# A nanobody against the helical face of a RelE/ParE toxin

A tryptophan on a short β-strand is the landmark of this site. Beside it lie two helices, one offering a tyrosine and several leucines, the other a cluster of acidic side chains. The target is a RelE/ParE family toxin from a type II toxin-antitoxin system of Pontibacter, or possibly one domain of it, and the binder is a nanobody (VHH) of 121 residues.

Target sequence: MQLGQKEVIWSQKASDEYLATLSYVLEEWGDSAADKFETTIQMQIQRIAQNPQQFPVVSKSKNVRRCVATPHNSLFFRETETQIQILTCFDNRQNPDKLEL

Starting nanobody: QVQLVESGGGLVQAGGSLRLSCAASGYTFSIKTYGWFRQAPGKEREGVAAMNILVGATLYADSVKGRFTISRDKGKNTVYLQMDSLKPEDTATYYCAAIKYSISFDNFDHWGQGTQVTVSS

The two are predicted to dock like this:
Amino acid sequence: MQLGQKEVIWSQKASDEYLATLSYVLEEWGDSAADKFETTIQMQIQRIAQNPQQFPVVSKSKNVRRCVATPHNSLFFRETETQIQILTCFDNRQNPDKLEL
Amino acid sequence: QVQLVESGGGLVQAGGSLRLSCAASGYTFSIKTYGWFRQAPGKEREGVAAMNILVGATLYADSVKGRFTISRDKGKNTVYLQMDSLKPEDTATYYCAAIKYSISFDNFDHWGQGTQVTVSS
Repeated sequence: MQLGQKEVIWSQKASDEYLATLSYVLEEWGDSAADKFETTIQMQIQRIAQNPQQFPVVSKSKNVRRCVATPHNSLFFRETETQIQILTCFDNRQNPDKLEL
Repeated sequence: QVQLVESGGGLVQAGGSLRLSCAASGYTFSIKTYGWFRQAPGKEREGVAAMNILVGATLYADSVKGRFTISRDKGKNTVYLQMDSLKPEDTATYYCAAIKYSISFDNFDHWGQGTQVTVSS
């Protein structure tokens, strides 16, 4: 059991974004790439849960941190007293104006 | 082979709540997505909710967002559908389904036999 890990909860927005990205990877690059993408995201979720403070704060007022999870995707998350909340799974190549926290 | 068995269906008044369970057994190690589907008599089967059990991401039909919640008990290898604020339009046979990947409600490979939910007005 990992010391001090909080439950990880995905917002609906983050879930929709993740599934859209997984669909793109599967269609363009096939099952092996999709498996690697999912495994990479799972590993980054574990890093976030183990030590959320290792990731830089990108909004202090909203208590949001950013994990650059893959070269092309970032997880934006918030730590509360009881939870890690995944707020968006953002494609880093998108227009930054589309980022909503 | 994967076996899926639904339970928890029944008759409930509009506005009420019901929790469906799906017990999964057999060769489940490659399954990464579980889903709930429903089919009313004379209608096409439609997706209701799905969950990627590896990372926790979920998908919901617009008609149930905010009312239904998919969840999982990893210790019991059981997937749940919590149905709140039920409407007569939710009356259907509800099916549990599973697949390695799902990015939509299409192409699920494994299906349960279904459980009946009836919502009276």

Residues are numbered sequentially along each chain, not by an antibody scheme. Nothing here is measured: the structures are computed, and each change in binding reflects how a structure prediction model rates the interface.

In the starting model, the nanobody's CDR2 lies across the target's Trp10, Ser15, Tyr18 and Gln42. CDR1 and CDR3 reach the target's acidic Asp35 and Glu38, and CDR3 also covers Leu22 and Ser23. Every edit is in the nanobody, and each mutant is built on the running best and compared with it.

## CDR3 and CDR1 along the helices

The first mutant combines p.Ile31Thr in CDR1 with p.Ile103Thr in CDR3, and it comes out ahead in the prediction. Nanobody position 31 has no lasting contact with either side chain. At 103, threonine rests against the target's Leu22 and Ser23, as isoleucine did, while the nanobody's Leu59 gains contact with the target's Leu19. Threonine keeps a branched shape and adds a hydroxyl, which may suit a partly polar surface, but neither edit can be credited alone. Both enter the running best.

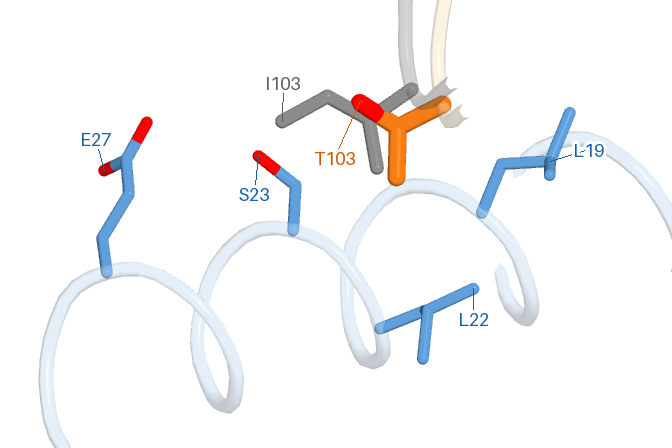
The p.Ile103Thr edit near target Leu19, Leu22, Ser23 and Glu27, with the old side chain gray, the new one orange and target residues blue. Each close-up shows one of several predicted models, with close polar atoms joined by dashes; the discussion ignores those that don't recur across predictions.

At the same CDR3 position, p.Thr103Ser leaves predicted binding about the same. Serine lacks threonine's methyl group, and it keeps the contact with the target's Ser23 while losing Leu22. That small nonpolar contact appears to be dispensable here. The running best retains Thr103.

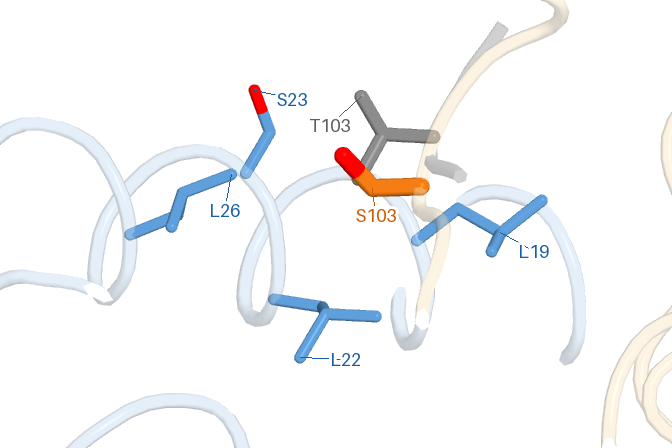
The p.Thr103Ser edit beside target Leu19, Leu22, Ser23 and Leu26.

Also in CDR3, p.Tyr101Arg is predicted to strengthen binding. In the running best, the tyrosine hydrogen-bonds to the target's Asp31, including its backbone, and leans on Ala34. Arginine forms salt bridges with Asp31, Asp35 and Glu38 and lies against Leu22, Ala34 and Glu38. The likely advantage is a long side chain ending in a broad, positively charged group, able to serve several carboxylates at once.

Nearby contacts rearrange. The nanobody's Lys32 gives up its salt bridge to Glu38 and its Leu59 leaves Leu19, while its Leu54 gains Glu38 and its Thr103 gains Leu19. Arg101 is carried forward.

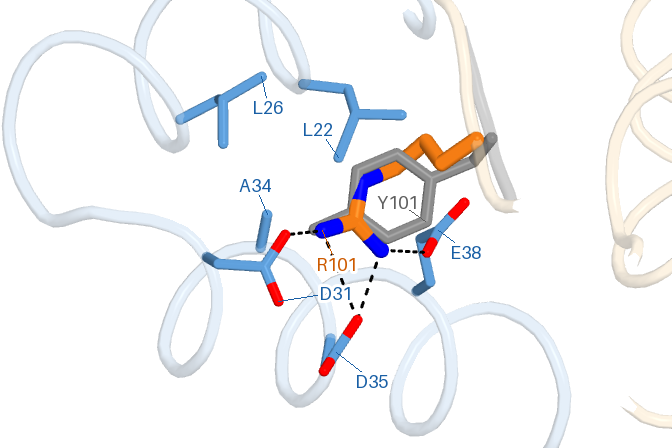
The p.Tyr101Arg edit among target Leu22, Asp31, Ala34, Asp35 and Glu38.

In CDR1, p.Lys32Arg is inferior by the score. The charge is unchanged, and neither the lysine nor the arginine now holds a steady contact with the target, so the contacts do not explain the loss. Lys32 stays.

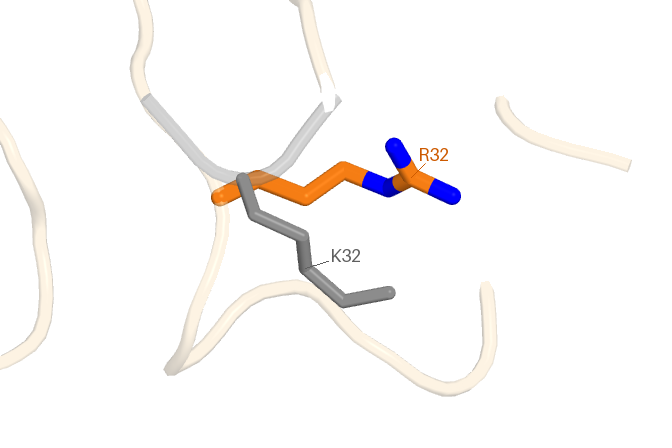
The p.Lys32Arg edit, with no target residue near enough to be drawn.

## The strand and the acidic cluster

The CDR2 edit p.Gly56Ala is predicted to weaken binding. Glycine only grazes the target's Trp10, and alanine brushes both Val8 and Trp10 without settling against either. Glycine allows backbone angles that other residues resist, so a methyl group may strain or crowd the loop. This could matter because the neighboring nanobody residue, Val55, hydrogen-bonds to Trp10 through the backbone. Gly56 is kept.

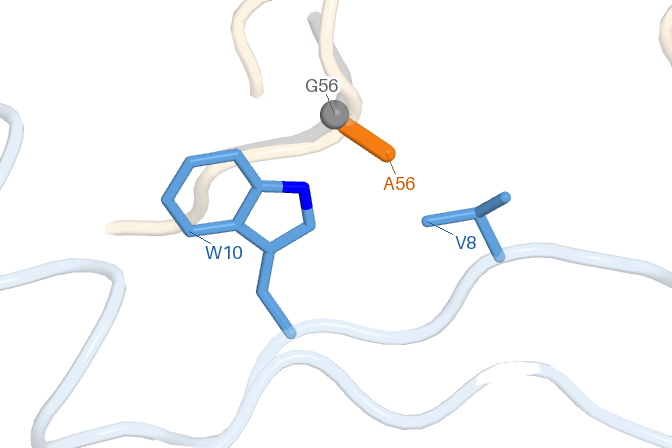
The p.Gly56Ala edit next to target Val8 and Trp10.

Pairing p.Phe29Ser in CDR1 with p.Arg101His in CDR3 gives a mutant that falls behind in the prediction. Nanobody position 29 has no steady target contact before or after. His101 hydrogen-bonds to the target's Asp31, Asp35 and Glu38 and rests on Ala34 and Asp35, but the salt bridges and the Leu22 contact are gone. The target's Leu19 also changes partners, from Thr103 to Leu59.

Histidine is mostly uncharged at neutral pH, so it plausibly answers the acids less well than arginine. Removing Phe29 could also alter the shape of CDR1, and the two effects cannot be separated. Neither edit is kept.

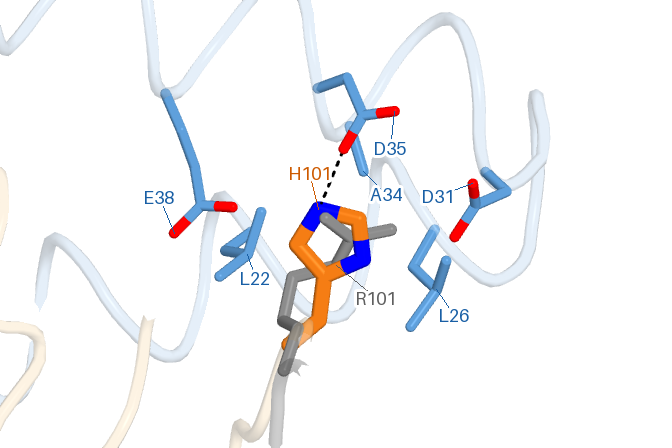
The p.Arg101His edit facing target Asp31, Ala34, Asp35 and Glu38.

## The flanks of CDR2

With p.Leu59Thr, at the far end of CDR2, the prediction is for much weaker binding. The leucine makes only glancing contact with the target's Leu19 in the running best, and threonine is similarly distant from Gln12 and Leu19. Such a small change in contacts hardly accounts for so large a loss. One possibility is that Leu19 needs a nonpolar neighbor with more reach than threonine has. Leu59 remains.

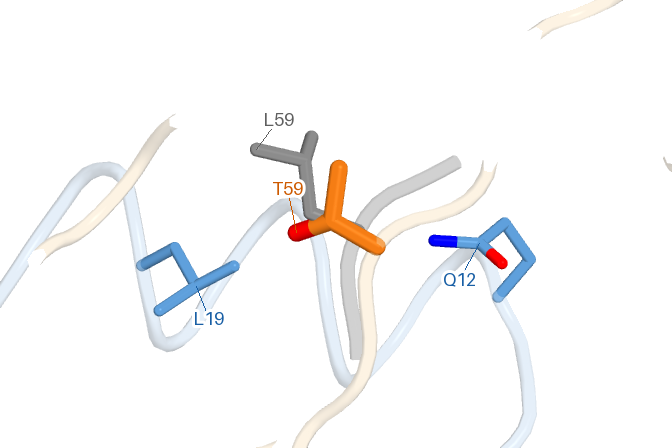
The p.Leu59Thr edit near target Gln12 and Leu19.

On the other side of the loop, p.Leu54Val is about level with the running best by the score. Both side chains sit against the target's Glu38 and Gln42. Valine is one carbon shorter but apparently covers this edge of the helix just as well. The running best keeps Leu54.

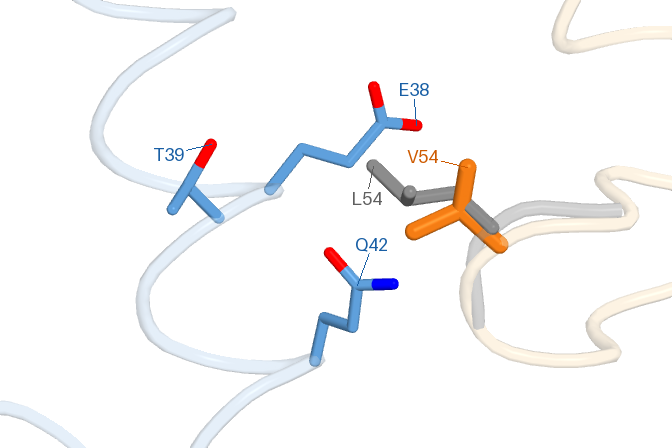
The p.Leu54Val edit alongside target Glu38, Thr39 and Gln42.

## CDR2 and CDR3 around the leucine patch

Together, p.Gly56Ser in CDR2 and p.Thr103Ala in CDR3 are predicted to destabilize the complex greatly. Ser56, like the glycine, just skims the target's Trp10. Ala103 still meets Leu19 and Leu22 but loses Ser23, which both threonine and serine reached. The result fits the idea that position 56 has little tolerance for a side chain, though losing the hydroxyl at 103 may also contribute. Both edits are set aside.

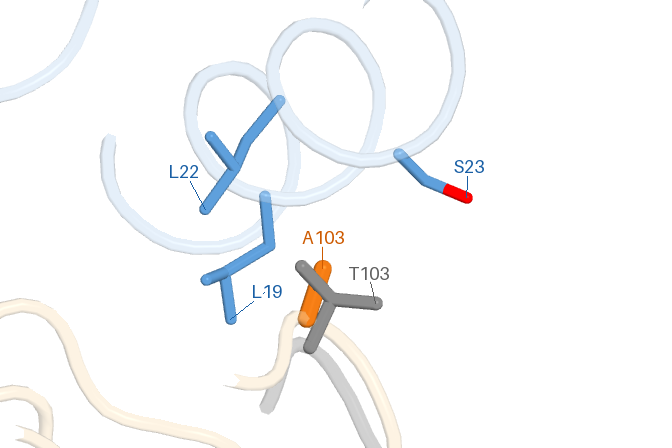
The p.Thr103Ala edit beside target Leu19, Leu22 and Ser23.

A mutant carrying p.Asn52Tyr in CDR2 and p.Thr103Ser in CDR3 comes out far behind in the prediction. The nanobody shifts on the target. Asn52 hydrogen-bonds to the target's Glu38, whereas Tyr52 lies against Leu19. Ser103 leaves Leu19, Leu22 and Ser23 for a faint contact with Leu26. The nanobody's Lys100 also loses its salt bridge to Asp31, and Arg101 no longer lies along Glu38.

Because p.Thr103Ser alone made little difference in an earlier design, suspicion falls on the bulky tyrosine, although it is not tested by itself. The running best is unchanged.

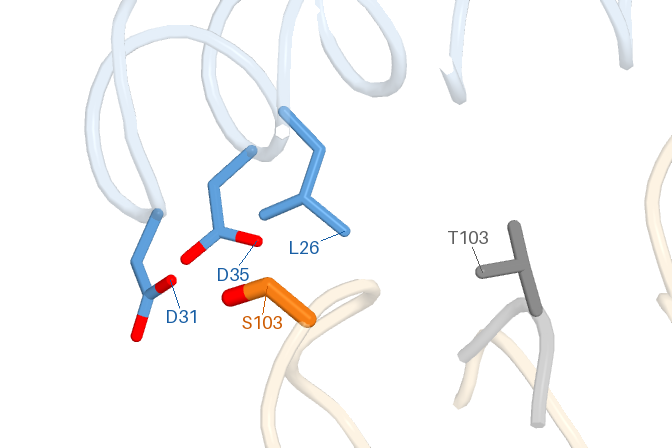
The p.Thr103Ser edit with target Leu26, Asp31 and Asp35, the old binder overlaid on the new pose.

The single CDR3 edit p.Ser102Ala is predicted to boost binding. Serine has no steady target contact, and alanine comes just within reach of the target's Leu19 and Leu22. Elsewhere, the nanobody's Leu59 closes onto Leu19 as Thr103 leaves it, Leu54 loses Glu38, and Val55 loses Ile41. These mixed changes offer no clear explanation, but removing a hydroxyl near two leucines may help, or alanine may favor a useful loop shape. Ala102 joins the running best.

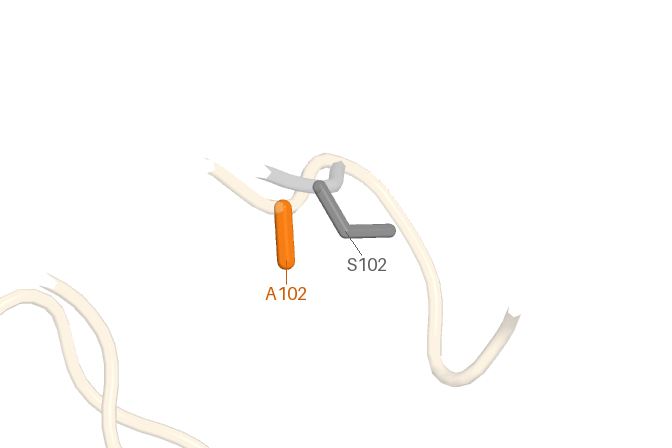
The p.Ser102Ala edit, with no target residue close enough to appear.

## The serine contact and the acidic helix

In CDR2, p.Thr58Lys is predicted to diminish binding. Threonine holds the target's Ser15 through both a backbone and a side-chain hydrogen bond. Lysine preserves only the backbone bond, and the nanobody's Val55 regains Ile41. A short hydroxyl-bearing side chain seems better placed for Ser15 than a long, flexible one that finds no acidic partner. Thr58 is retained.

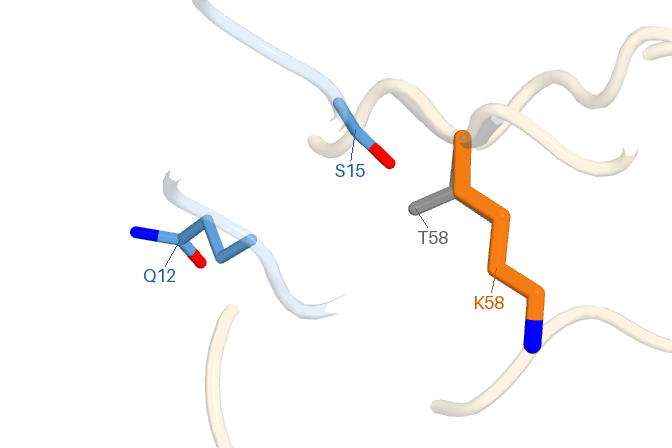
The p.Thr58Lys edit near target Gln12 and Ser15.

The CDR3 edit p.Arg101Phe is far inferior by the score. The ring touches a broad stretch of the target: Leu22, Leu26, Asp31, Ala34, Asp35 and Glu38. However, arginine's salt bridges disappear, as does the one from the nanobody's Lys100 to Asp31. New contacts from Lys32 to Asp35 and from Val55 to Ile41 do not make up for the change. Covering carboxylates with a nonpolar ring probably displaces their water without supplying a partner. Arg101 stays.

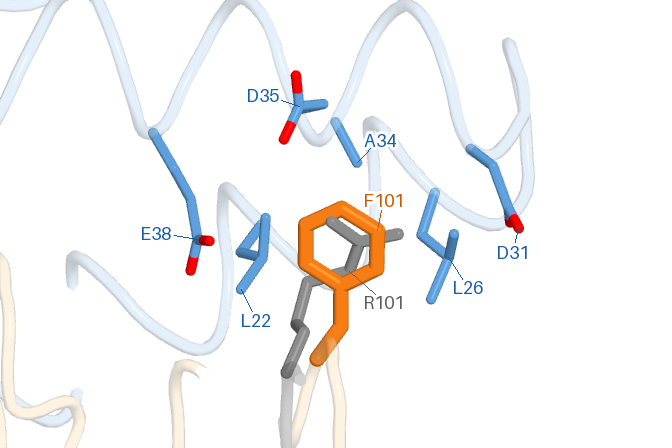
The p.Arg101Phe edit among target Leu22, Leu26, Asp31, Ala34, Asp35 and Glu38.

Combining p.Ala57Ile in CDR2 with p.Arg101Leu in CDR3 is predicted to weaken binding sharply. Ile57 keeps alanine's contacts with the target's Trp10, Ser15 and Tyr18 and adds Leu19, but the adjacent Thr58 loses its backbone hydrogen bond to Ser15. Leu101 preserves arginine's contacts with Leu22, Ala34 and Glu38 without any salt bridge. The nanobody's Lys100 also loses Asp31, and its framework Lys74 loses Glu7. The missing charge and crowding in CDR2 are both plausible causes, and neither edit is adopted.

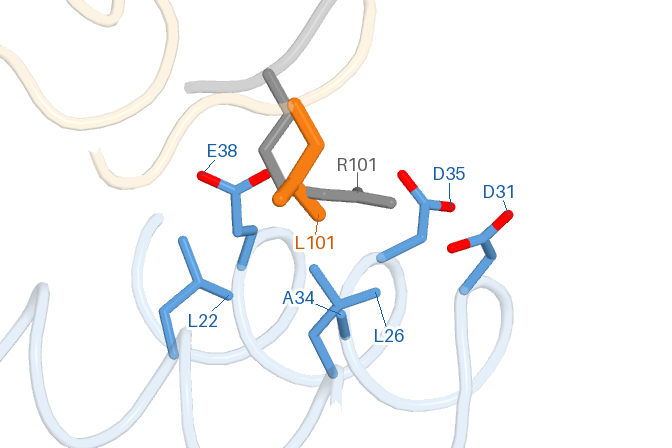
The p.Arg101Leu edit facing target Leu22, Asp31, Ala34, Asp35 and Glu38.

For p.Arg101Pro in CDR3, the prediction is a strongly destabilized complex. Of arginine's partners on the target, proline keeps only Leu22. The nanobody's Lys100 loses its salt bridges to both Asp31 and Asp35, and Lys74 loses Glu7, although Val55 regains Ile41. Besides removing the charge, proline restricts the backbone, which may pull the neighboring lysine away from the acids. The running best keeps its arginine.

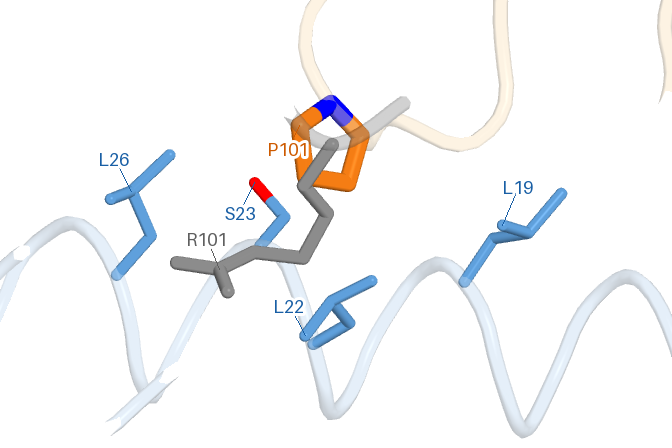
The p.Arg101Pro edit near target Leu19, Leu22, Ser23 and Leu26, the old binder overlaid on the new pose.

A mutant with both p.Gly56Ala in CDR2 and p.Arg101Pro in CDR3 lands far behind in the prediction. The model cannot place this nanobody on the target with confidence, so no new contacts can be described. Each edit was unfavorable alone, and together they may disturb the hold on both the strand and the acidic helix. Neither is carried forward.

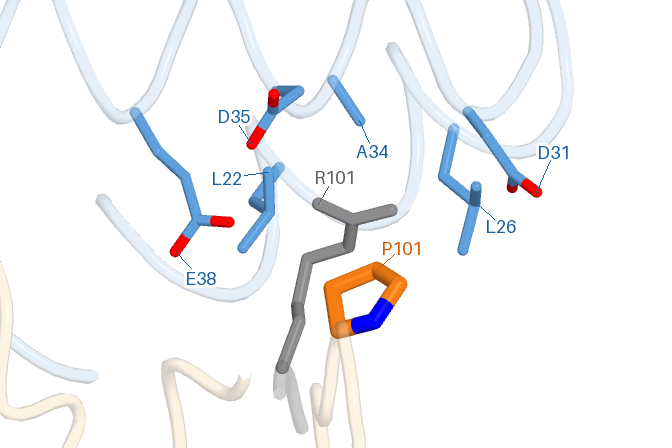
The p.Arg101Pro edit with target Leu22, Asp31, Asp35 and Glu38.

## The whole interface

The best design overall carries p.Ile31Thr, p.Tyr101Arg, p.Ser102Ala and p.Ile103Thr. It is far superior to the starting nanobody by the score, and its interface is predicted with confidence.

Final nanobody: QVQLVESGGGLVQAGGSLRLSCAASGYTFSTKTYGWFRQAPGKEREGVAAMNILVGATLYADSVKGRFTISRDKGKNTVYLQMDSLKPEDTATYYCAAIKRATSFDNFDHWGQGTQVTVSS

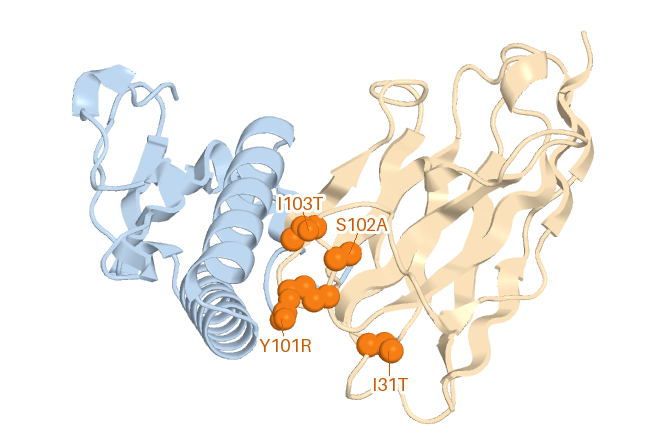
The whole final complex, with the target pale blue, the binder pale orange and the side chains that differ from the start as orange spheres.

The predictions most clearly favor positive charge against the target's Asp31, Asp35 and Glu38, supplied by the nanobody's Lys100 and Arg101. Arginine at 101 also covers Leu22 and Ala34, and every design with another residue there fares worse. Next to it, alanine is preferred to serine at 102, while threonine or serine suits position 103 beside the target's Ser23.

In CDR2, Val55 and Ala57 cover the target's Trp10 and Tyr18, with glycine favored between them. The predictions also favor threonine at 58 to hydrogen-bond with Ser15 and leucine at 59 beside Leu19. Either leucine or valine serves at 54, against Gln42. The framework's Tyr60 and Lys74 add contacts with the target's Gln12 and Glu7.

The changes to avoid, by these predictions, are loss of the charge at 101, a side chain at 56, lysine at 58, threonine at 59 and arginine at 32. Bulkier residues at 52 and 57 are also suspect, though each was tried only alongside another edit.